**Supplementary Note: Sequence changes in a 74-residue minibinder against a Caulobacter transcriptional regulator**

The target was a winged helix-turn-helix transcriptional regulator from Caulobacter, possibly a single domain of it.

Target sequence: MSISRELATPAAPTETAFPEAAATCPVERAIWIIGGRWKLLVIRALMLGGPQRYNDILRAIPQISAKELTRNLRELETAGLVAREAADPADRLAYGLTDLGASLHPAFKLLGEFGQALARPRAAASTGERD

Starting binder sequence: MSEKFRDLFEFGAIIIRLREALKEGDIPAFESGLRAFERLLKRFKKKFGDSPSYEVYKDQLEILRKDLERMRNQ

The predicted pose of the binder on its target:
Amino acid sequence: MSISRELATPAAPTETAFPEAAATCPVERAIWIIGGRWKLLVIRALMLGGPQRYNDILRAIPQISAKELTRNLRELETAGLVAREAADPADRLAYGLTDLGASLHPAFKLLGEFGQALARPRAAASTGERD
Amino acid sequence: MSEKFRDLFEFGAIIIRLREALKEGDIPAFESGLRAFERLLKRFKKKFGDSPSYEVYKDQLEILRKDLERMRNQ
Repeated sequence: MSISRELATPAAPTETAFPEAAATCPVERAIWIIGGRWKLLVIRALMLGGPQRYNDILRAIPQISAKELTRNLRELETAGLVAREAADPADRLAYGLTDLGASLHPAFKLLGEFGQALARPRAAASTGERD
Repeated sequence: MSEKFRDLFEFGAIIIRLREALKEGDIPAFESGLRAFERLLKRFKKKFGDSPSYEVYKDQLEILRKDLERMRNQ
């Protein structure tokens, strides 16, 4: 109990925490919205390449099916992370990150550093120094 | 929103040009595209400030500058 509170209050938070942990934990709320294999890859593709047409996104994620891409783009639009607009000749729709979607950029930088560490754990582990 | 989206789309178009120049080793084309990218980034900051989208492309500019260095050293 730190200095002020007791966890034994009558309205115990633990009764609402397990299935609704995402509502009270900002990290879990983010996972609820962007979680799953494909959403992060879609966000990354749009972050690196800017707004893109559907088929360009499909090519940028070779393992995704068209059905999966369509569903994940719709869910990302509903969450306010992706928007689509007609944006160039031929009047075809392009998908791009909103400012809320782009605000994930610092997290993706850290995920990239972690991914590099996973790819070369031996080399990274031996350097020990701080410059 | 639509004006900002158009600028973001223009960034994407420039990035495509830069990737093609990188693949072909075409340093003058890469340099030309990089100048276009820098100019757009400056105007984007003036119009929209230090937005999350600005930070994305600011960081991409540093990556592109390193790509140019690697092209020149090959």

Every structure, contact and binding outcome described here was computed, and none was measured.

1. Summary for K4→T/V56→I, relative to the starting design: a predicted setback. The starting design remained the working design. Binder K4, on helix 1, had formed a salt bridge with target D99, and binder V56, on helix 3, had packed against target M47 and H105. The model gave no reliable placement for the new side chains, so their contacts are unknown. Threonine carries no charge and could not have kept the salt bridge, which may explain part of the loss; the share due to isoleucine could not be separated.

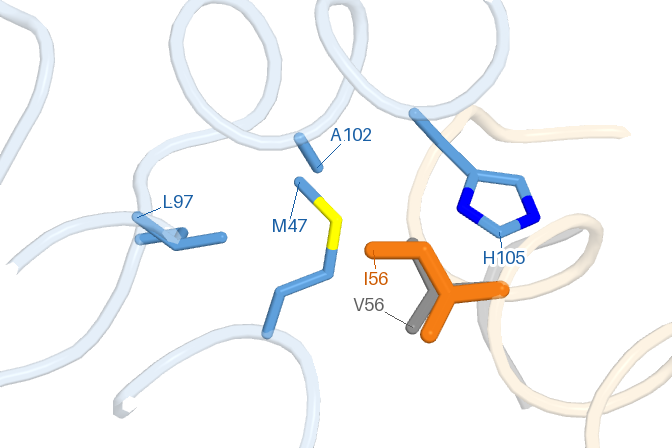
Close-up of V56→I, with the old side chain in gray, the new one in orange and target residues M47, L97, A102 and H105 in blue. Only one of the repeated predictions is pictured each time, with dashes for its possible hydrogen bonds; the description keeps to bonds found in a majority of the models.

2. The comment attached to F9→E/G12→L was that, by prediction, the pair seemed to hurt binding badly, and it was not kept. Binder F9, on helix 1, had packed on target P51, A87 and A94. Binder G12, one helical turn further along, had only grazed target G49 and G50. Neither replacement was placed with confidence. Glutamate put a negative charge where an aromatic ring had met mostly nonpolar residues, a likely source of trouble, although leucine in place of the side-chain-free glycine may have contributed as well.

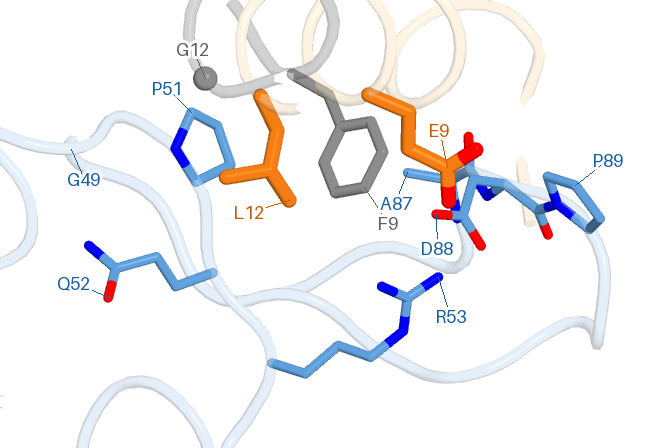
Close-up of F9→E and G12→L laid onto the earlier design's pose, with target residues G49, P51, Q52, R53, A87, D88 and P89.

3. With F5→V/F9→Y in place, binding to the target would probably have been compromised, according to the prediction, and the working design was retained. Binder F5, on helix 1, had covered target P51, E85, A94, Y95 and G96, while F9 sat beside it on P51, A87 and A94. The poses of both new side chains were uncertain. Valine is smaller than phenylalanine and has no ring, so it probably covered less of this surface. Tyrosine kept the ring at position 9, and its own effect was not isolated.

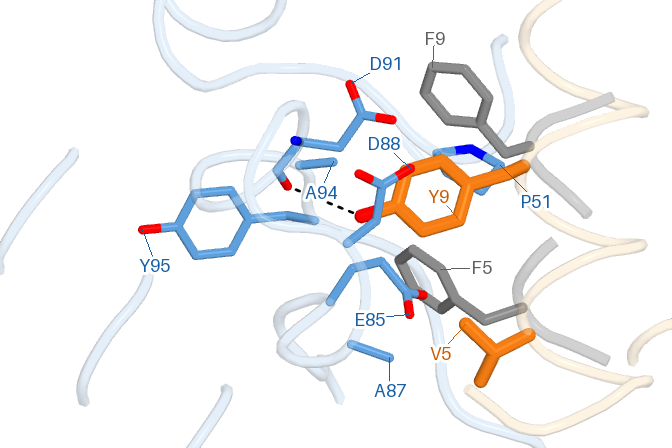
Close-up of F5→V and F9→Y, with target residues P51, E85, A87, D88, D91, A94 and Y95.

4. Binding-wise, the G12→A/P52→N design was predicted to be severely impaired, and it was set aside. Binder P52, on helix 3, had packed on target D99, A102 and S103; G12 had again made only slight contact with G49 and G50. No dependable placement emerged for either swap. Asparagine is more polar than proline and may have suited the packing at position 52 less well. Alanine is a small addition at position 12, but its part in the loss could not be ruled out.

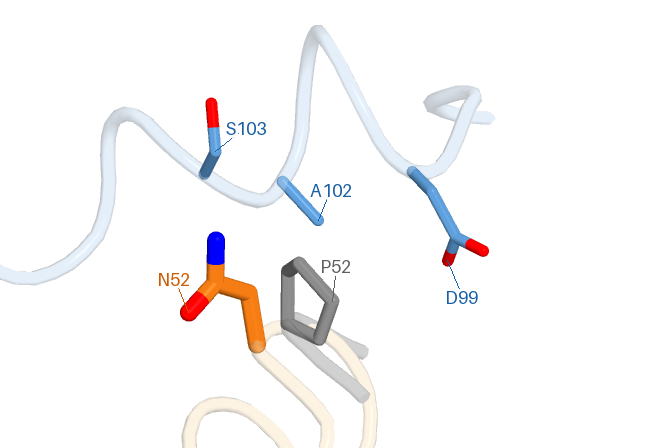
Close-up of P52→N laid onto the earlier design's pose, with target residues D99, A102 and S103.

5. Summary for F5→Y/L8→Q: a setback by prediction, leaving the working design as it was. F5 had its broad contact with P51, E85, A94, Y95 and G96 on the target, and binder L8, also on helix 1, had packed on P51. The new contacts could not be read with confidence. Both swaps introduced polar groups into side chains that had been purely hydrocarbon, which may have weakened the packing here. Which of the two mattered more was left open.

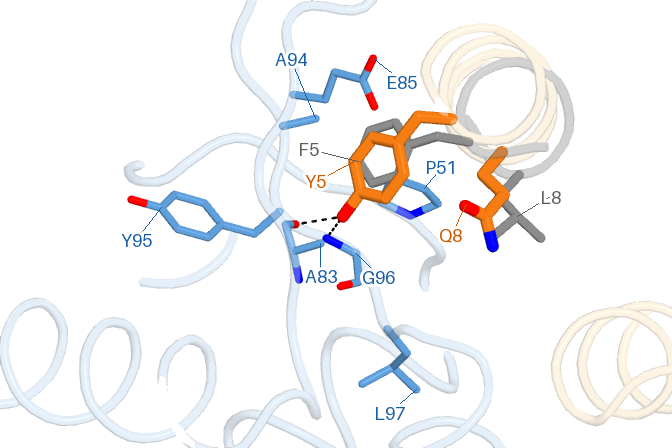
Close-up of F5→Y and L8→Q, with target residues P51, A83, E85, A94, Y95, G96 and L97.

6. The comment attached to L8→Y/F9→W was that the pair seemed, in the computed ranking, to hurt binding strongly. It was not carried forward. L8 had rested on target P51, and F9 on P51, A87 and A94. Both replacements are bulkier than the residues they displaced, and the model did not settle on a reliable position for either. Crowding along this face of helix 1 is a reasonable inference, but it could not be assigned to one position.

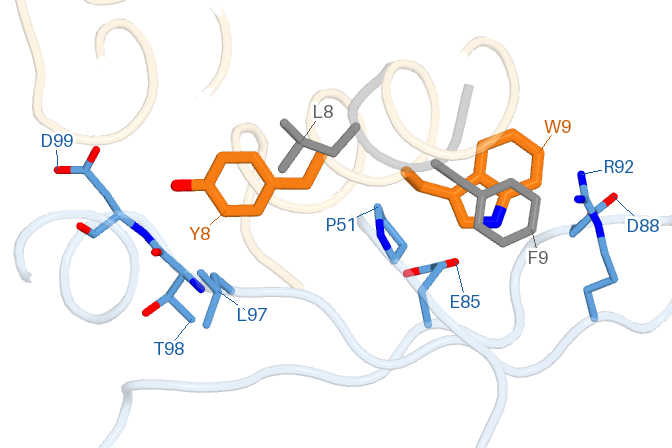
Close-up of L8→Y and F9→W, with target residues P51, E85, D88, R92, L97, T98 and D99.

7. With F9→Y/V56→L in place, binding to the target would probably have been improved, by prediction, and this became the working design. Y9 kept the contacts of F9 with target P51, A87 and A94, and L56 kept those of V56 with M47 and H105. Elsewhere on the binder, I15 gained packing on G49, the R19 side chain a hydrogen bond to the backbone of L48, and the S53 backbone one to D99. Tyrosine retained the aromatic ring, and leucine offered a larger nonpolar side chain than valine, either of which may have helped.

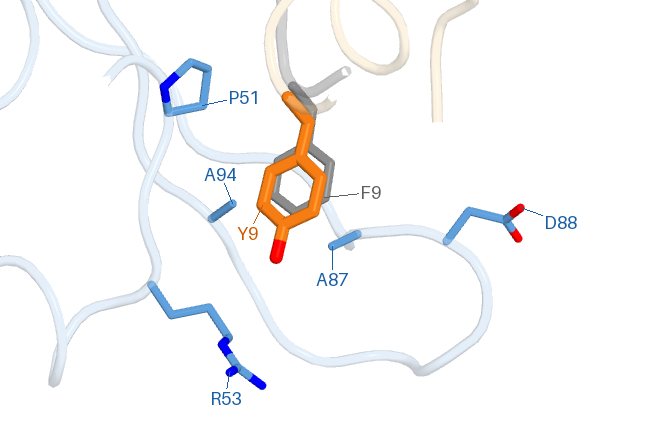
Close-up of F9→Y, with target residues P51, R53, A87, D88 and A94.

8. Binding-wise, the R6→D/L56→M design was predicted to be impaired relative to the new working design, which stayed in place. Binder R6, on helix 1, had made no steady contact with the target; D6 lay close to target D88, which has the same negative charge. M56 still packed on M47 and H105 and also reached L97 and A102, but the hydrogen bond from Q60 to the backbone of M47 disappeared. Repulsion between the two aspartates is a plausible cause, and the extra methionine contacts evidently did not make up for the losses.

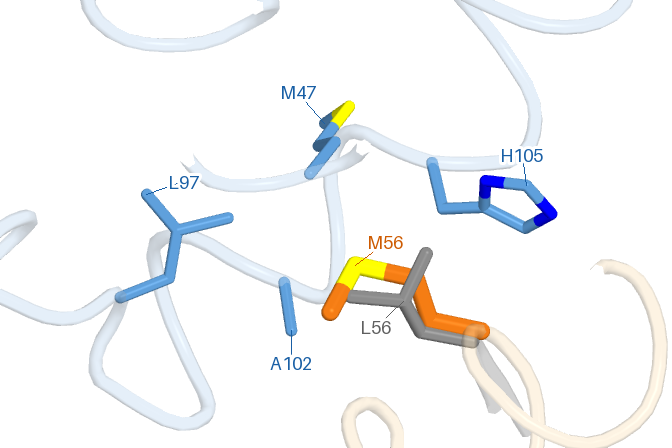
Close-up of L56→M, with target residues M47, L97, A102 and H105.

9. Summary for K4→R/L8→Q: by prediction, a neutral change, and the working design was kept without it. R4 preserved the salt bridge with target D99 and packed on it too, while Q8 still packed on P51. F5 gained contact with Y95, whereas Y9 lost A94 and I15 lost G49. Arginine and lysine are both positively charged, which probably explains why the salt bridge survived. The mixture of small gains and losses was consistent with the flat result.

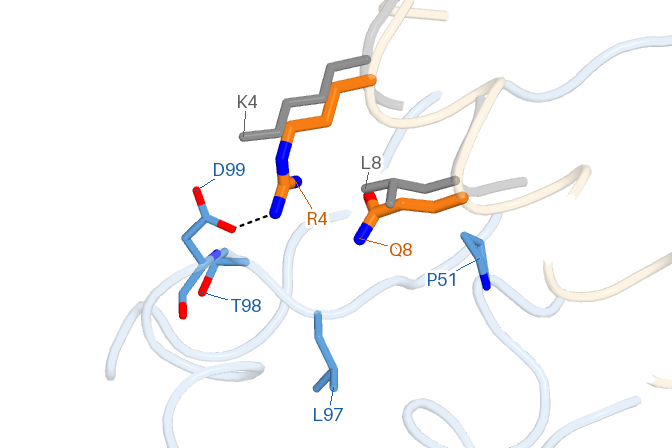
Close-up of K4→R and L8→Q, with target residues P51, L97, T98 and D99.

10. The comment attached to F5→S/D67→E was that the pair seemed, by prediction, to hurt binding, so it was dropped. In the working design F5 had packed on target P51, E85, A94 and G96. S5 made only a hydrogen bond to E85, and the S2 backbone bond to E85 and the packing of L8 and Y9 on P51 were lost too. Residue 67, on helix 3, had no steady target contact before or after. The likeliest reason was that a small polar side chain could not replace the broad nonpolar contact of phenylalanine.

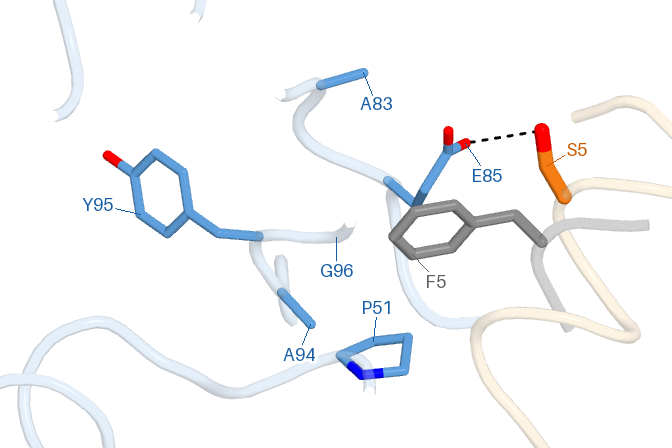
Close-up of F5→S, with target residues P51, A83, E85, A94, Y95 and G96.

11. With L56→V/Q60→N in place, binding would probably have been compromised, as computed, and the working design stood. V56 still packed on target M47 and H105, and added A102. Binder Q60, on helix 3, had hydrogen-bonded through its side chain to the backbone of M47; N60 lost that bond and made only faint contact with M47 and L48. Asparagine has the same amide group on a shorter side chain, so reach may have been the problem, although valine's share remained unknown.

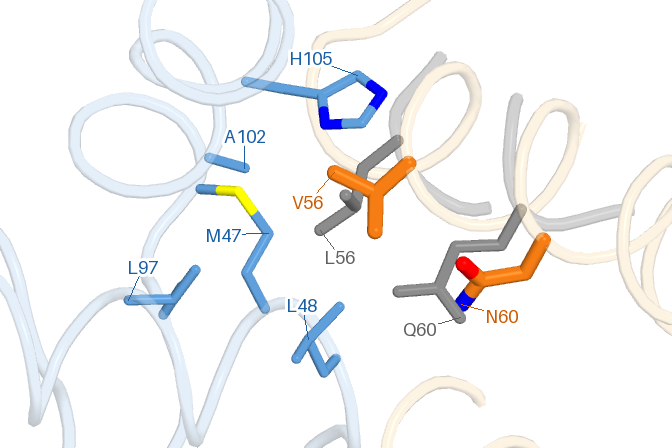
Close-up of L56→V and Q60→N, with target residues M47, L48, L97, A102 and H105.

12. Binding-wise, the F5→Y/P52→K design was predicted to be heavily impaired, and it was rejected. F5 had packed on target P51, E85, A94 and G96, and P52 on D99, A102 and S103. Neither new side chain had a trustworthy pose. Lysine is long and charged, unlike the compact proline it replaced, and may not have packed well at position 52 even with the acidic D99 nearby. Tyrosine's added hydroxyl could also have contributed.

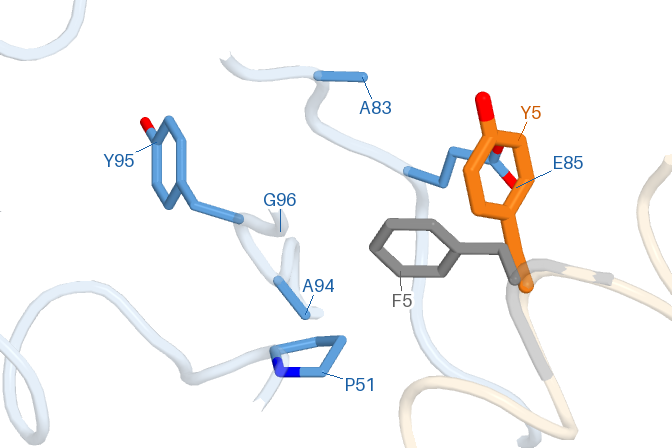
Close-up of F5→Y laid onto the earlier design's pose, with target residues P51, A83, E85, A94, Y95 and G96.

13. Summary for L56→I/D59→E: a setback, by prediction, with the working design unchanged. I56 packed on target M47, A102 and H105. Binder D59, on helix 3, had hydrogen-bonded to H105 and formed a salt bridge with K109; E59 kept the hydrogen bond and packed on K109, but the salt bridge was gone. F5 gained Y95, while R19 lost its bond to the backbone of L48 and S53 lost both its bonds to D99. Glutamate has the same charge but a longer side chain, so the length at position 59 may have mattered.

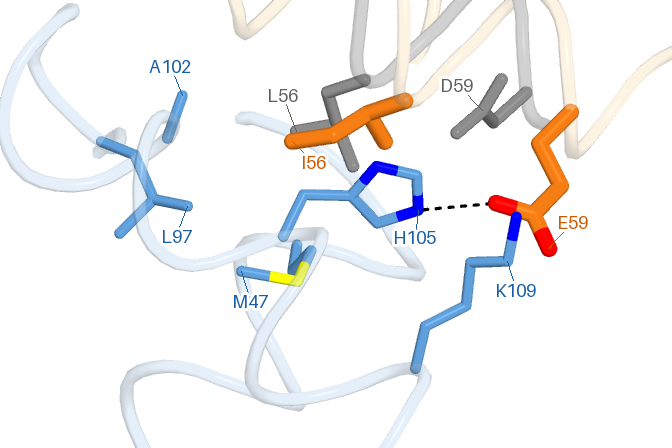
Close-up of L56→I and D59→E, with target residues M47, L97, A102, H105 and K109.

14. The comment attached to R6→S/L8→F was that the pair seemed, by prediction, to hurt binding greatly, and the working design was retained. R6 had no steady partner on the target, and L8 had packed on P51. The model placed neither replacement reliably. Phenylalanine is nonpolar like leucine but bulkier, so a poor fit beside P51 is possible. The loss of arginine's positive charge could not be excluded as a factor.

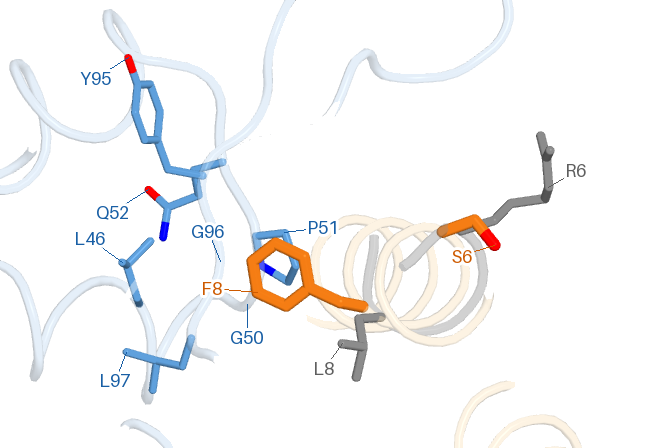
Close-up of R6→S and L8→F laid onto the earlier design's pose, with target residues L46, G50, P51, Q52, Y95, G96 and L97.

15. With F11→L/Q60→H in place, binding would probably have been improved, by prediction, and both swaps were carried into a new working design. H60 kept the side-chain hydrogen bond to the backbone of target M47 and also packed on L48. Binder residue 11, on helix 1, made no steady target contact as phenylalanine or as leucine. F5 gained Y95, and I15 lost G49. Histidine can both hydrogen-bond and pack through its ring, which may account for some of the gain; any effect of L11 was not visible in the contacts.

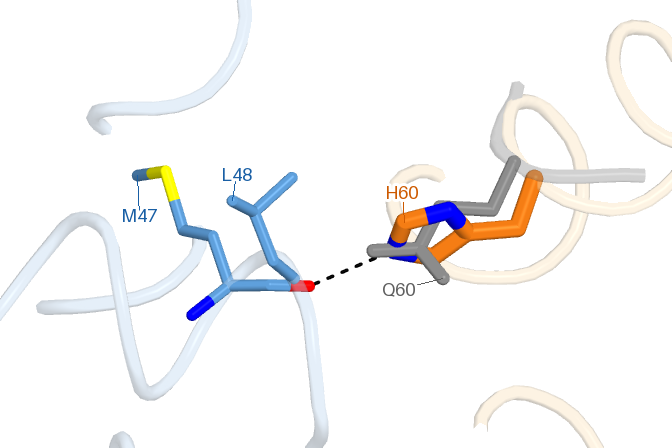
Close-up of Q60→H, with target residues M47 and L48.

16. Binding-wise, the M1→K/Y9→L design was predicted to be far poorer than the working design, and it was discarded. Y9 had packed on target P51, A87, D88 and A94, but L9 held only P51 and A87. Binder M1, in the loop before helix 1, had lightly touched E85, and K1 found no steady contact despite its opposite charge. Leucine has no aromatic ring, and the smaller contact at position 9 probably contributed to the loss.

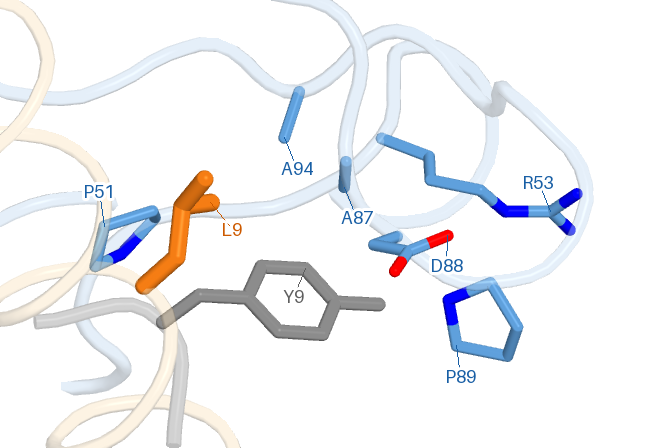
Close-up of Y9→L, with target residues P51, R53, A87, D88, P89 and A94.

17. Summary for M1→F/G12→L: a large predicted setback, and neither swap was kept. M1 had only brushed target E85, and G12 had only brushed G49 and G50. The new side chains had no reliable placement, so the contacts themselves did not explain the result. Leucine's bulk close to the two target glycines is one possible cause, but phenylalanine at position 1 was not tested separately.

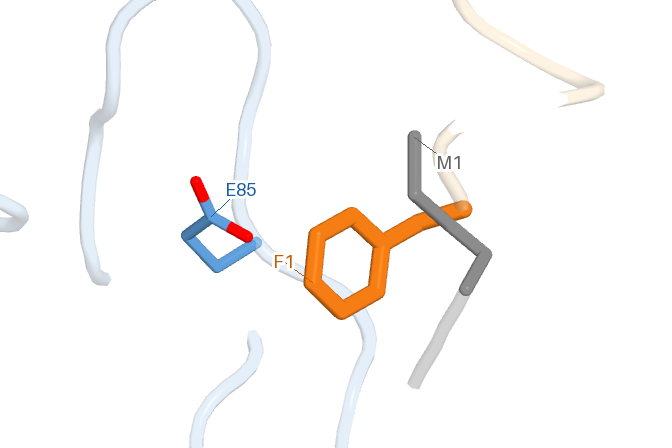
Close-up of M1→F, with target residue E85.

18. The comment attached to I16→S/L64→F was that the pair seemed, by prediction, to help binding, and it replaced the working design. Binder I16, on helix 1, had made slight contact with target G49, and S16 made no steady contact. Residue 64, on helix 3, touched nothing on the target steadily before or after. The direct contacts therefore did not explain the gain, and neither swap could be credited alone.

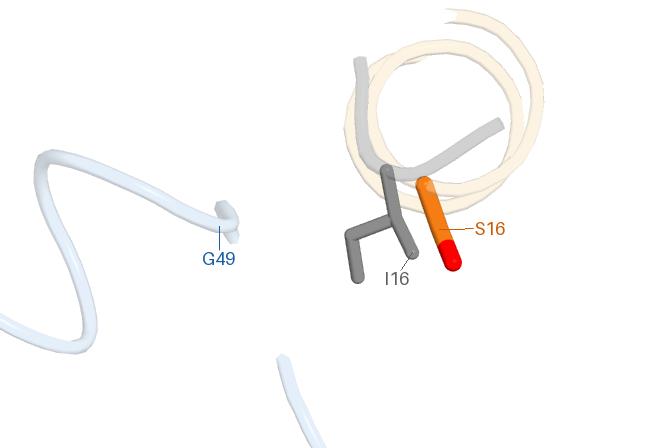
Close-up of I16→S, with target residue G49.

This last design was the overall best and was predicted to bind far better than the starting design. It carried F9→Y, F11→L, I16→S, V56→L, Q60→H and L64→F.

Final binder sequence: MSEKFRDLYELGAIISRLREALKEGDIPAFESGLRAFERLLKRFKKKFGDSPSYELYKDHLEIFRKDLERMRNQ

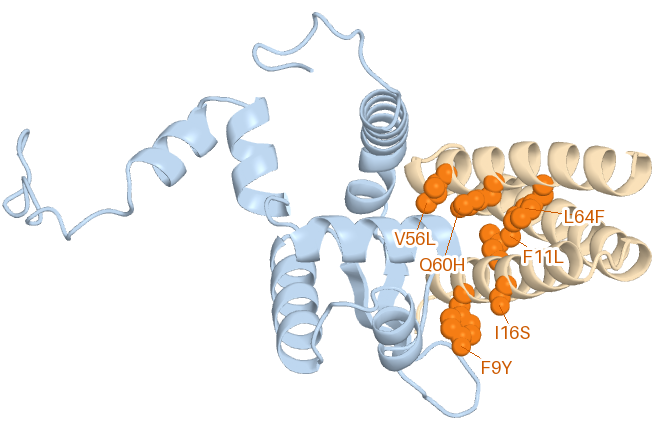
The whole final complex, with the target in pale blue, the binder in pale orange and the side chains that differ from the start shown as orange spheres.

**What this target wants from a binder**

On helix 1, the predictions favored an aromatic, nonpolar face against target P51, E85, A87, A94, Y95 and G96. Phenylalanine was the best residue seen at position 5: valine, tyrosine and serine all appeared in weaker designs, though always beside a second swap. Position 9 favored a ring of moderate size. Tyrosine was part of an improved design, while glutamate, tryptophan and leucine each accompanied large losses. Position 8 favored leucine against P51; glutamine was tolerated in one pairing but not in another, and the larger tyrosine and phenylalanine fared much worse. Position 4 favored a positive charge facing D99, from lysine or arginine. Glycine was the safest choice at position 12, since every design that replaced it lost heavily, although never through that swap alone.

On helix 3, the predictions favored proline at position 52, against D99, A102 and S103; asparagine and lysine there both came with large losses. Leucine looked best at position 56, against M47 and H105, but its close relatives made similar contacts in weaker designs, so the reason remains unclear. Aspartate at position 59 suited H105 and K109 better than glutamate appeared to. Position 60 favored a side chain that could bond to the backbone of M47, with histidine or glutamine preferable to asparagine. S53 and R19 also supplied hydrogen bonds, to D99 and to the backbone of L48, but neither was varied.

The predictions advised against negative charge near D88, polar or undersized replacements for F5, and extra bulk at positions 8 and 12. They also showed that swaps without steady target contact, such as those at positions 11, 16 and 64, can accompany gains that the interface does not explain.